# Designing a nanobody against TonB

The target is the protein TonB from Pseudomonadota.

Target sequence: MSFLRSATVLAASLMIALAAHAAPKIVKKVPPDFPAEASKKGISTGVVKAKLVIEADGKVSDVEIVEAEPKRVFDRAVKAALMEWKFEPGEKTSHEVKLVFKNED

Starting nanobody (both chains are numbered sequentially as shown): QVQLQESGGGLVQAGGSLRLSCAASGGTSSIKGMAWFRQAPGKAREFAAGINVVYGYTDYEDSVKGRFTISRDNAKNTMYLQMNSLKPEDTAVYYCAAKVADPWWISTLPSEYDYWGKGTQVTVSS

Predicted complex (target, then binder):
């Protein structure tokens, strides 16, 4: 009797361990604003790669800038926008995004 | 409706090269971004490379960066993936995907892509 319970628990543990990590699904996305300071400097385009920490309730709790071109121009706009993003609830995870800026002022 | 057709897959020795093509047809003027995803046996479909159709910016998964190059011929509505220095780990079905919204975002999320091809097999032998 006891070894059957142990086998059942082990099988359940393996099923949990084999569960695929599904890509998170976005519920709310907010485009970043083009910074006025960049426009004043004649900077018309940019690209930023950032890493988001997505909490179990789907909220973004942290944004780390991984790559940016030009550097330190679009970082604050990216952080402000990504902190407003929301995902479907799930396990806490992280994800990388790449945002593209164009001057439409 | 946008329709996507992949080609160029096959069997190749490790260290070799392949060039994948994705021909788009139908309402192609609506396409804002395109990407290659890949799915190895027993694994989830994962982002490999993406391109912003409007401005030409690209993004790559770390494991393919420097080895794979994504490009697009706007006149032919065809996206390409040049795959160099291929490894057995690159063995997967490669899917072409297209999105019609959010040109400000090169998405790595499959759920953000509206149209998908049927996939092309790439097999890299050791």

Every structure and binding effect described here is computed rather than measured.

## Step 1: I106L/T108S

In the binder's CDR3, I106 rests against target K98 and shares a backbone hydrogen bond with it, while T108 hydrogen-bonds to target H95 and the E96 backbone. What does I106L/T108S do to recognition of the target?

Predicted recognition improves, and this variant becomes the incumbent, the best design so far. L106 keeps the backbone bond and S108 the bond to H95. Shedding two β-branched side chains may help the loop settle against the target strand, but neither substitution can be credited alone.

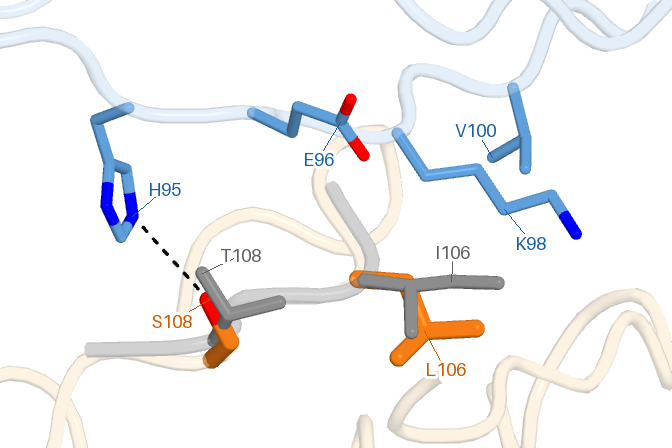
Close-up of I106L/T108S near target H95, E96, K98 and V100, with old side chains gray, new ones orange and target residues blue. Each close-up shows one of several predicted models, with close polar atoms joined by dashes; the description keeps to bonds found in a majority of the models.

## Step 2: Y55L

The binder's Y55, in CDR2, lies against target V100 and K102 and hydrogen-bonds to target E104. Does Y55L hurt binding?

No, it is predicted to help, and it is carried forward. Leucine gives up the hydrogen bond but keeps both packing partners and adds target T45, while binder N52 now meets V100. A compact aliphatic side chain probably fits here better than a ring.

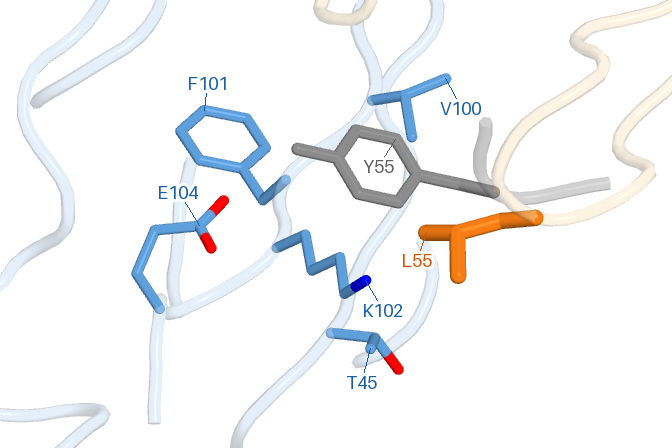
Close-up of Y55L with target T45, V100, K102 and E104.

## Step 3: D102P

The binder's D102, in CDR3, sits against target K29 and forms a salt bridge with it. How does the D102P variant stack up against the incumbent?

It falls far behind in predicted binding, and no reliable pose emerges. Proline removes the charge that pairs with K29 and also constrains the backbone; either could matter.

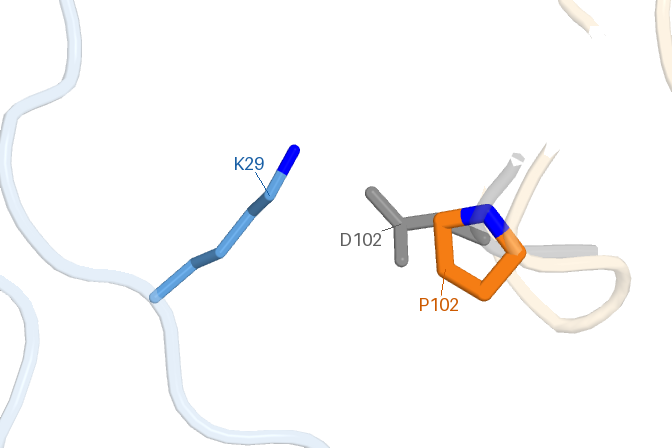
Close-up of D102P superimposed on the incumbent's pose, with target K29.

## Step 4: L106M

In the incumbent, L106 both touches target K98 and bonds to its backbone. How does L106M affect recognition?

Predicted recognition looks essentially the same, so leucine stays. Methionine keeps both interactions and reaches target V100, but binder W105 loses target V97 and binder E112 loses target I26. The gain and the losses may cancel.

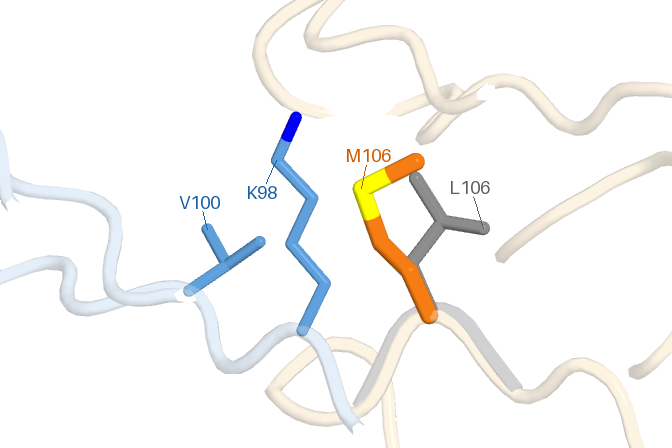
Close-up of L106M with target K98 and V100.

## Step 5: L55F

The binder's L55 nestles against target T45, V100 and K102. Is L55F harmful to binding?

Yes, predicted binding weakens. Phenylalanine holds V100 and K102 but misses T45, and binder N52 comes away from V100. These are the contacts that tyrosine also lacked, which suggests that the drawback is the ring and not the hydroxyl.

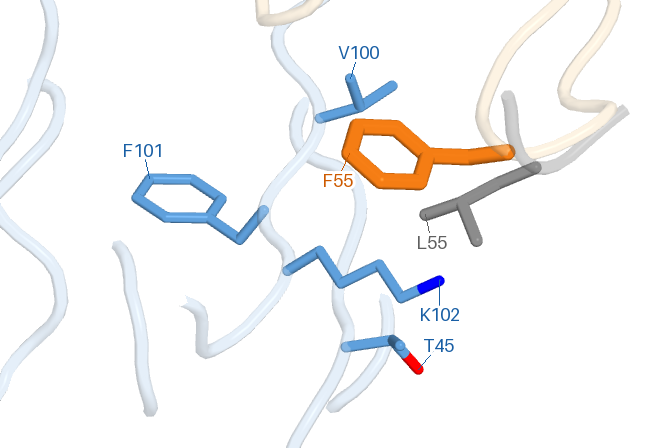
Close-up of L55F with target T45, V100 and K102.

## Step 6: L55Y/S108Q

Alongside L55 and its contacts with target T45, V100 and K102, the incumbent has S108 hydrogen-bonded to target H95. Where does L55Y/S108Q stand against it?

It is predicted to be far behind. Tyrosine again forfeits T45 and the contact between binder N52 and V100. Glutamine only grazes target H95 and E96, perhaps being too long to make serine's bond. A new salt bridge from binder D59 to target K98 does not compensate, and the two substitutions may share the cost.

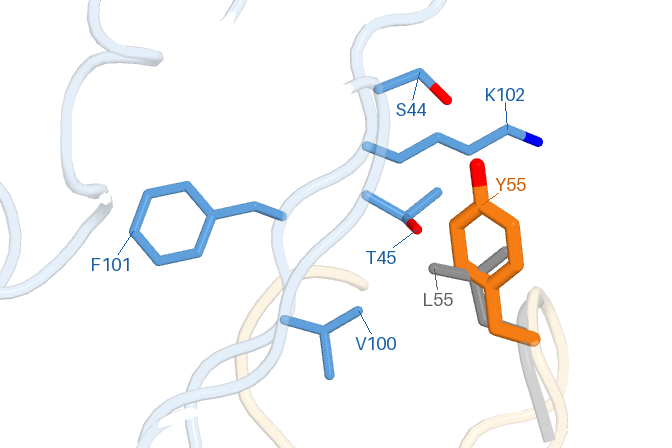
Close-up of the L55Y substitution with target T45, V100 and K102.

## Step 7: L109E

The binder's L109, in CDR3, leans on target P24 and H95. What becomes of recognition with L109E?

Predicted recognition suffers badly, and the complex cannot be modelled with confidence. A carboxylate is probably a poor replacement for a nonpolar side chain lying against these two rings, where it would have to give up water.

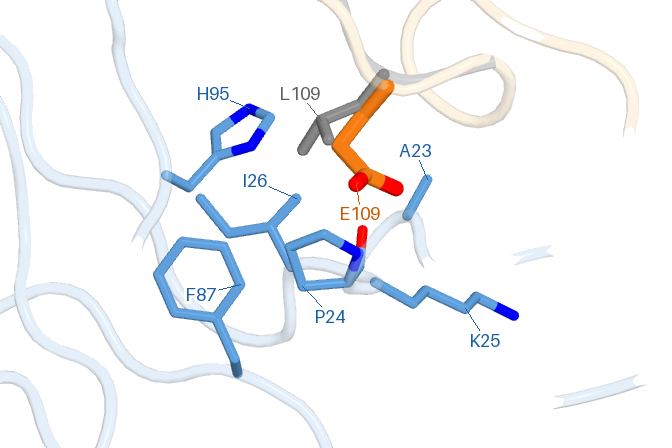
Close-up of L109E superimposed on the incumbent's pose, with target P24, I26, F87 and H95.

## Step 8: D102Q

The binder's D102 pairs its negative charge with target K29. Does D102Q hurt binding?

Yes, the predicted loss is large, again with no dependable pose. Glutamine is polar and lacks proline's backbone restriction, yet it too fares poorly. The likeliest common cause is the missing charge opposite K29.

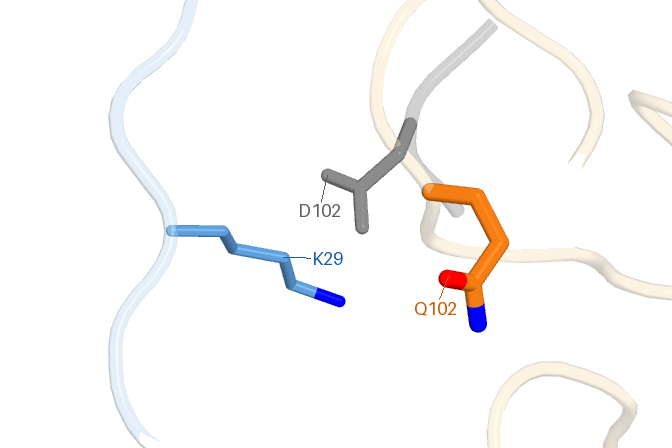
Close-up of D102Q superimposed on the incumbent's pose, with target K29.

## Step 9: D59L

In CDR2, the binder's D59 forms a salt bridge with target K49 and touches target K98. How does D59L compare with the incumbent?

Its predicted binding is far behind. Leucine touches both lysines but can pair with neither charge. Contacts elsewhere are reshuffled: binder L109 gains target F87, for example, while binder W104 loses target K29. Nonpolar contact seems unable to replace the salt bridge.

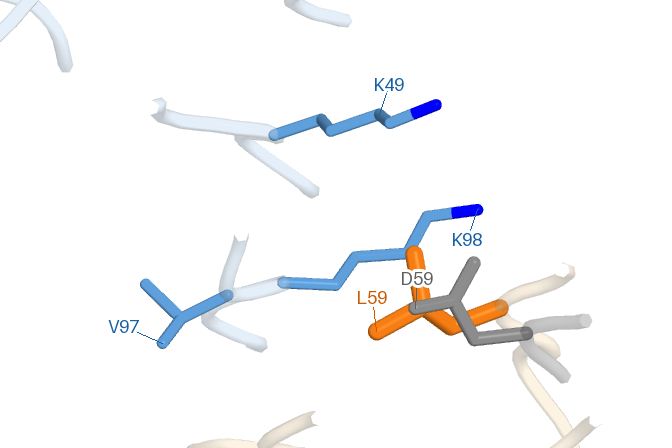
Close-up of D59L with target K49, V97 and K98.

## Step 10: L55F/P103A

The binder's L55 contacts target T45, V100 and K102, whereas its P103, in CDR3, only brushes V100. What effect does L55F/P103A have on recognition?

Predicted recognition drops steeply. F55 misses T45 as before, and A103 is as marginal a contact as the proline. The drop exceeds that of L55F alone, hinting that proline helps shape CDR3, though P103A is not tried by itself.

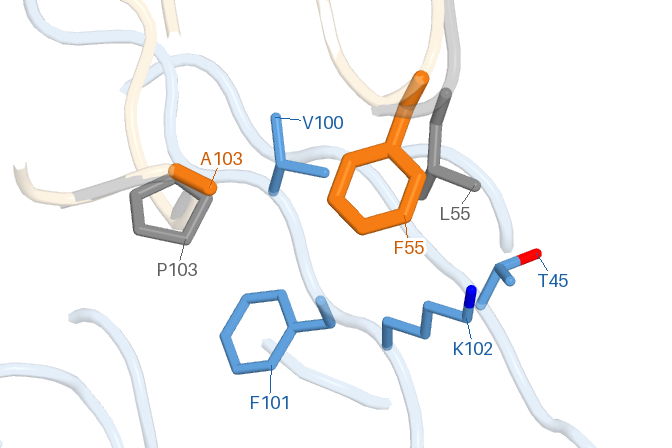
Close-up of L55F/P103A with target T45, V100 and K102.

## Step 11: W105E/S108T

The binder's W105, in CDR3, spreads across target I26, K29, W85, V97 and L99, and its S108 bonds to target H95. Does W105E/S108T cost any binding?

No, predicted binding is essentially unchanged, and the incumbent stays. Glutamate loses I26 and W85 but keeps the other partners and forms a salt bridge with K29. T108 bonds to the target's E96 backbone instead of H95. Binder L109 picks up I26, and binder D59 pairs with target K98. The tryptophan appears dispensable, at least in this combination.

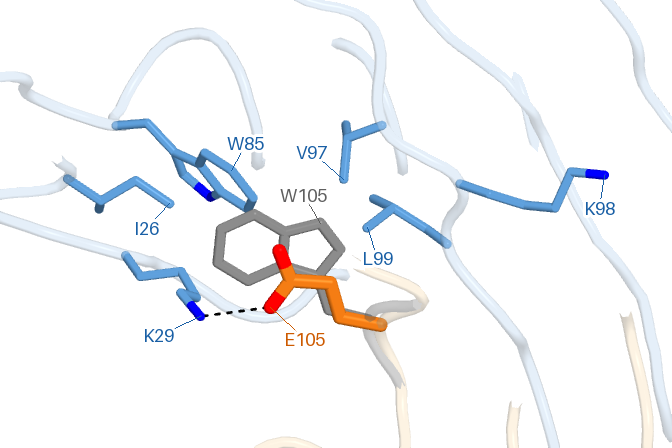
Close-up of the W105E substitution with target I26, K29, W85, V97 and L99.

## Step 12: L106F

The binder's L106 lies along target K98, with their backbones hydrogen-bonded. How does the L106F variant measure up?

It trails the incumbent by a wide margin in predicted binding. The pose shifts, so that F106 touches and bonds to target V100 instead, and binder L55 slides from target T45 and V100 to N103 and E104. Isoleucine, leucine and methionine all keep the bond to K98, so the ring may be too bulky for that alignment.

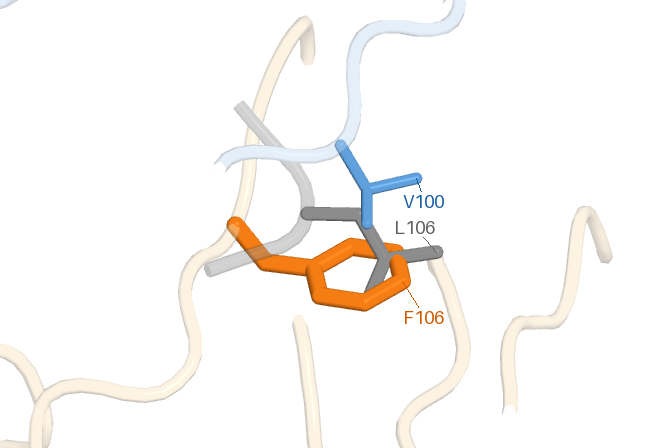
Close-up of L106F with target V100, the incumbent superimposed on the variant's pose.

## Step 13: Y57R

The binder's Y57, in CDR2, covers target G46, V47 and V100. How is recognition affected by Y57R?

Predicted recognition suffers greatly, and arginine finds no stable contact with the target. A flat ring plausibly suits this patch of glycine and valines better than a flexible, charged side chain.

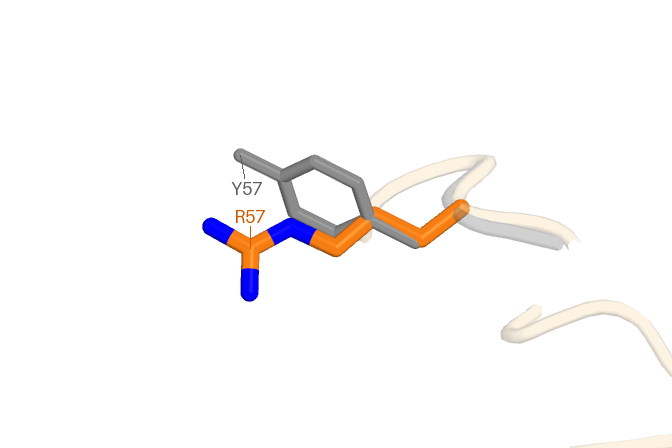
Close-up of Y57R, the incumbent superimposed on the variant's pose, with no target residue near enough to draw.

## Step 14: D59I

The binder's D59 is salt-bridged to target K49 and rests on target K98. Does D59I impair binding?

Yes, severely, according to the prediction. The pose moves, leaving isoleucine against target K98 and V100, while binder D62 takes over the salt bridge to K49 and binder L55 loses target T45 and V100. As with leucine, removing the charge at 59 is the likely problem.

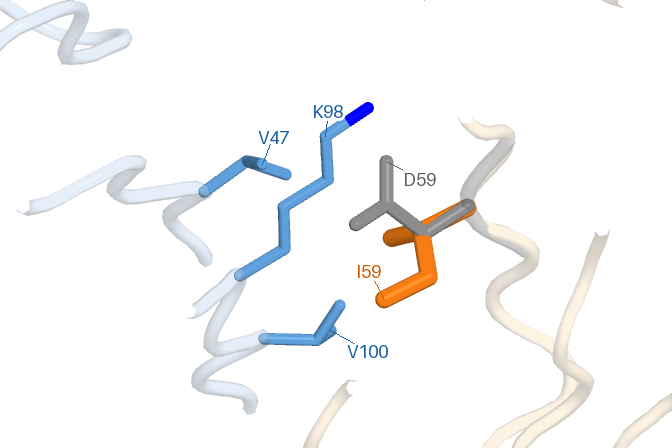
Close-up of D59I with target V47, K98 and V100, the incumbent superimposed on the variant's pose.

## Step 15: W105V

The binder's W105 touches target I26, K29, W85, V97 and L99. How does W105V stack up against the incumbent?

It comes out ahead in predicted binding and becomes the new incumbent. Valine touches only W85 and L99, but binder L109 now reaches I26 and binder D59 adds a salt bridge to target K98. Both gains also appear in the variant carrying W105E, so the tryptophan's bulk may keep other residues from settling into place.

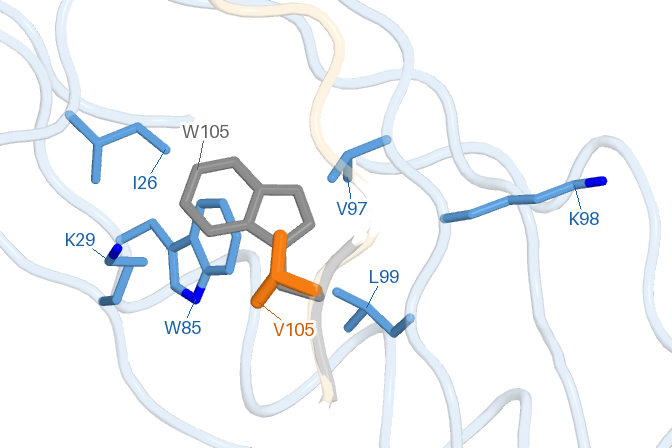
Close-up of W105V with target I26, K29, W85, V97 and L99.

## Step 16: D59K

The binder's D59 now forms salt bridges with both K49 and K98 of the target. What does D59K mean for recognition?

Predicted recognition is far poorer, and no trustworthy pose is found. A positive charge here would face two lysines and probably be repelled. Together with the leucine and isoleucine results, this points to a need for negative charge.

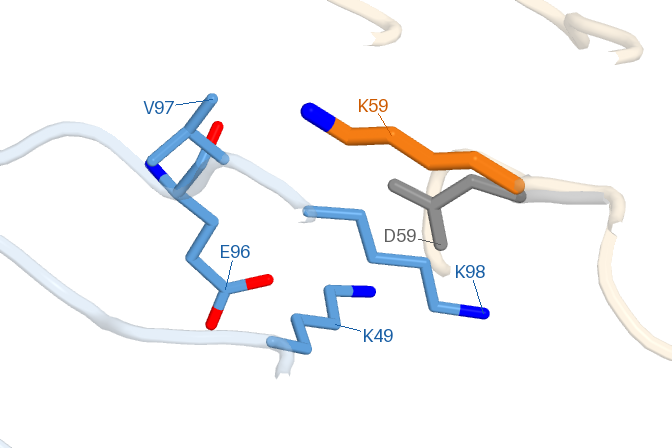
Close-up of D59K superimposed on the incumbent's pose, with target K49 and K98.

## Step 17: W104V

The binder's W104, in CDR3, fits against target K29, V30, P31, P32, W85 and L99, and shares a backbone hydrogen bond with target V100. Does W104V hurt binding?

Yes, predicted binding falls sharply. The binder adopts a different pose, in which valine merely skims target K79. Unlike its neighbour at 105, this tryptophan seems to be an anchor, filling a site too large for valine.

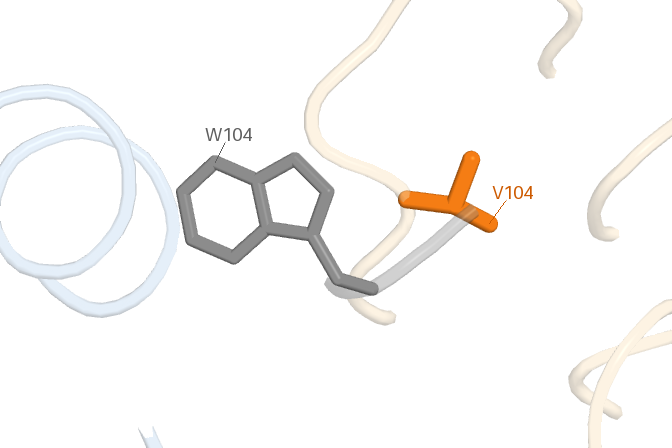
Close-up of W104V, the incumbent superimposed on the variant's pose, with no target residue near enough to draw.

## Step 18: E112K

The binder's E112, in CDR3, touches target I26 and forms a salt bridge with target K29. Where does E112K stand relative to the incumbent?

It is far behind in predicted binding and has no convincing pose. Reversing the charge probably turns attraction to K29 into repulsion, which binder D102 cannot offset.

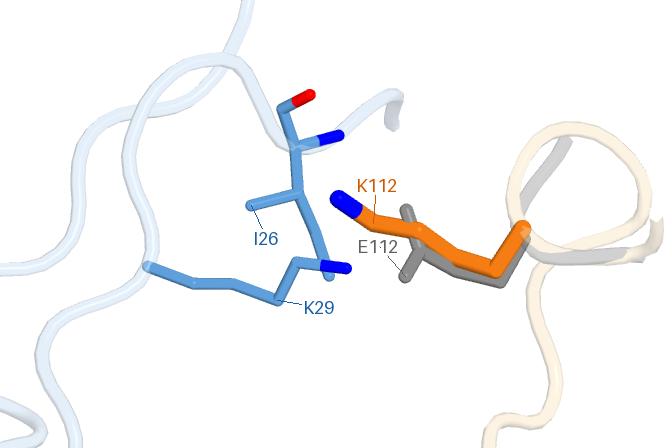
Close-up of E112K superimposed on the incumbent's pose, with target I26 and K29.

## Step 19: Y57I/S111V

The binder's Y57 lies over target G46, V47 and V100, and its S111, in CDR3, touches target K25. How does Y57I/S111V change recognition?

Predicted recognition suffers heavily. Isoleucine keeps V47 and V100 and trades G46 for target K98, V111 still touches K25, and binder V105 loses target W85. These modest changes do not clearly explain so large a drop, and it cannot be assigned to either substitution.

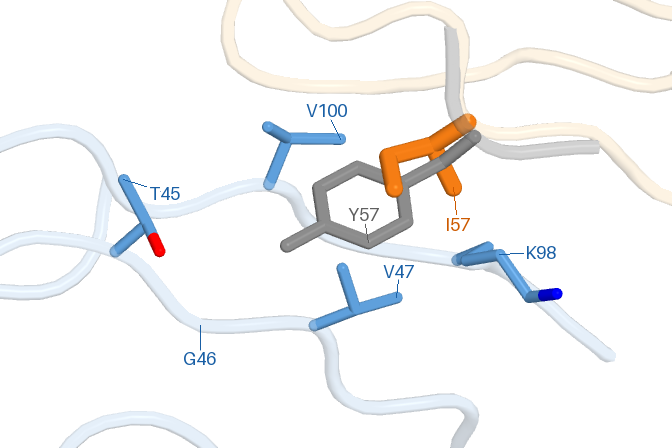
Close-up of the Y57I substitution with target G46, V47, K98 and V100.

## What the target wants from a binder

The best design is the one from step 15, carrying Y55L/W105V/I106L/T108S. Its interface is modelled with confidence, and its predicted binding is far better than that of the starting nanobody.

Final sequence: QVQLQESGGGLVQAGGSLRLSCAASGGTSSIKGMAWFRQAPGKAREFAAGINVVLGYTDYEDSVKGRFTISRDNAKNTMYLQMNSLKPEDTAVYYCAAKVADPWVLSSLPSEYDYWGKGTQVTVSS

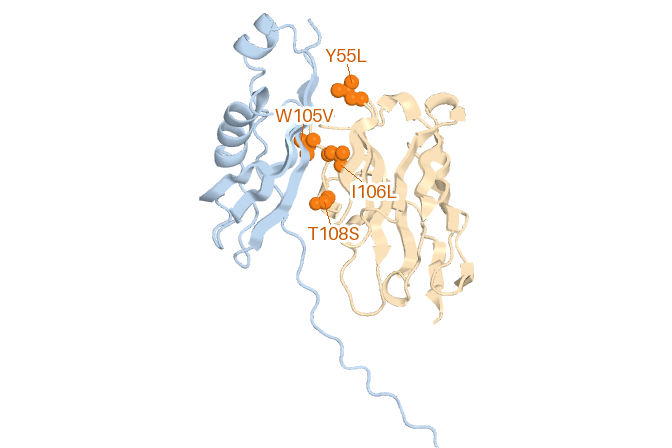
The whole final complex, with the target pale blue, the binder pale orange and side chains that differ from the start shown as orange spheres.

The predictions favor a binder that lies along the target strand from H95 to K102, with backbone hydrogen bonds from binder T58 and L106 to K98 and from binder W104 to V100. They favor keeping W104 as the large anchor against target P31, P32, W85 and L99. They also favor acidic side chains opposite the target's lysines: binder D59 facing K49 and K98, and binder D102 and E112 facing K29.

Around that core, fit appears to matter more than size. On the binder, the predictions favor leucine at 55, valine at 105, leucine or methionine at 106, and a nonpolar leucine at 109. Tyrosine is the best-supported choice at 57, a small hydroxyl side chain at 108 and proline at 103, although the evidence at those last two positions comes only from paired substitutions.

They argue against neutralizing or reversing any of the three acidic residues, shrinking W104, placing an aromatic ring at 55 or 106, or introducing arginine at 57 or glutamate at 109.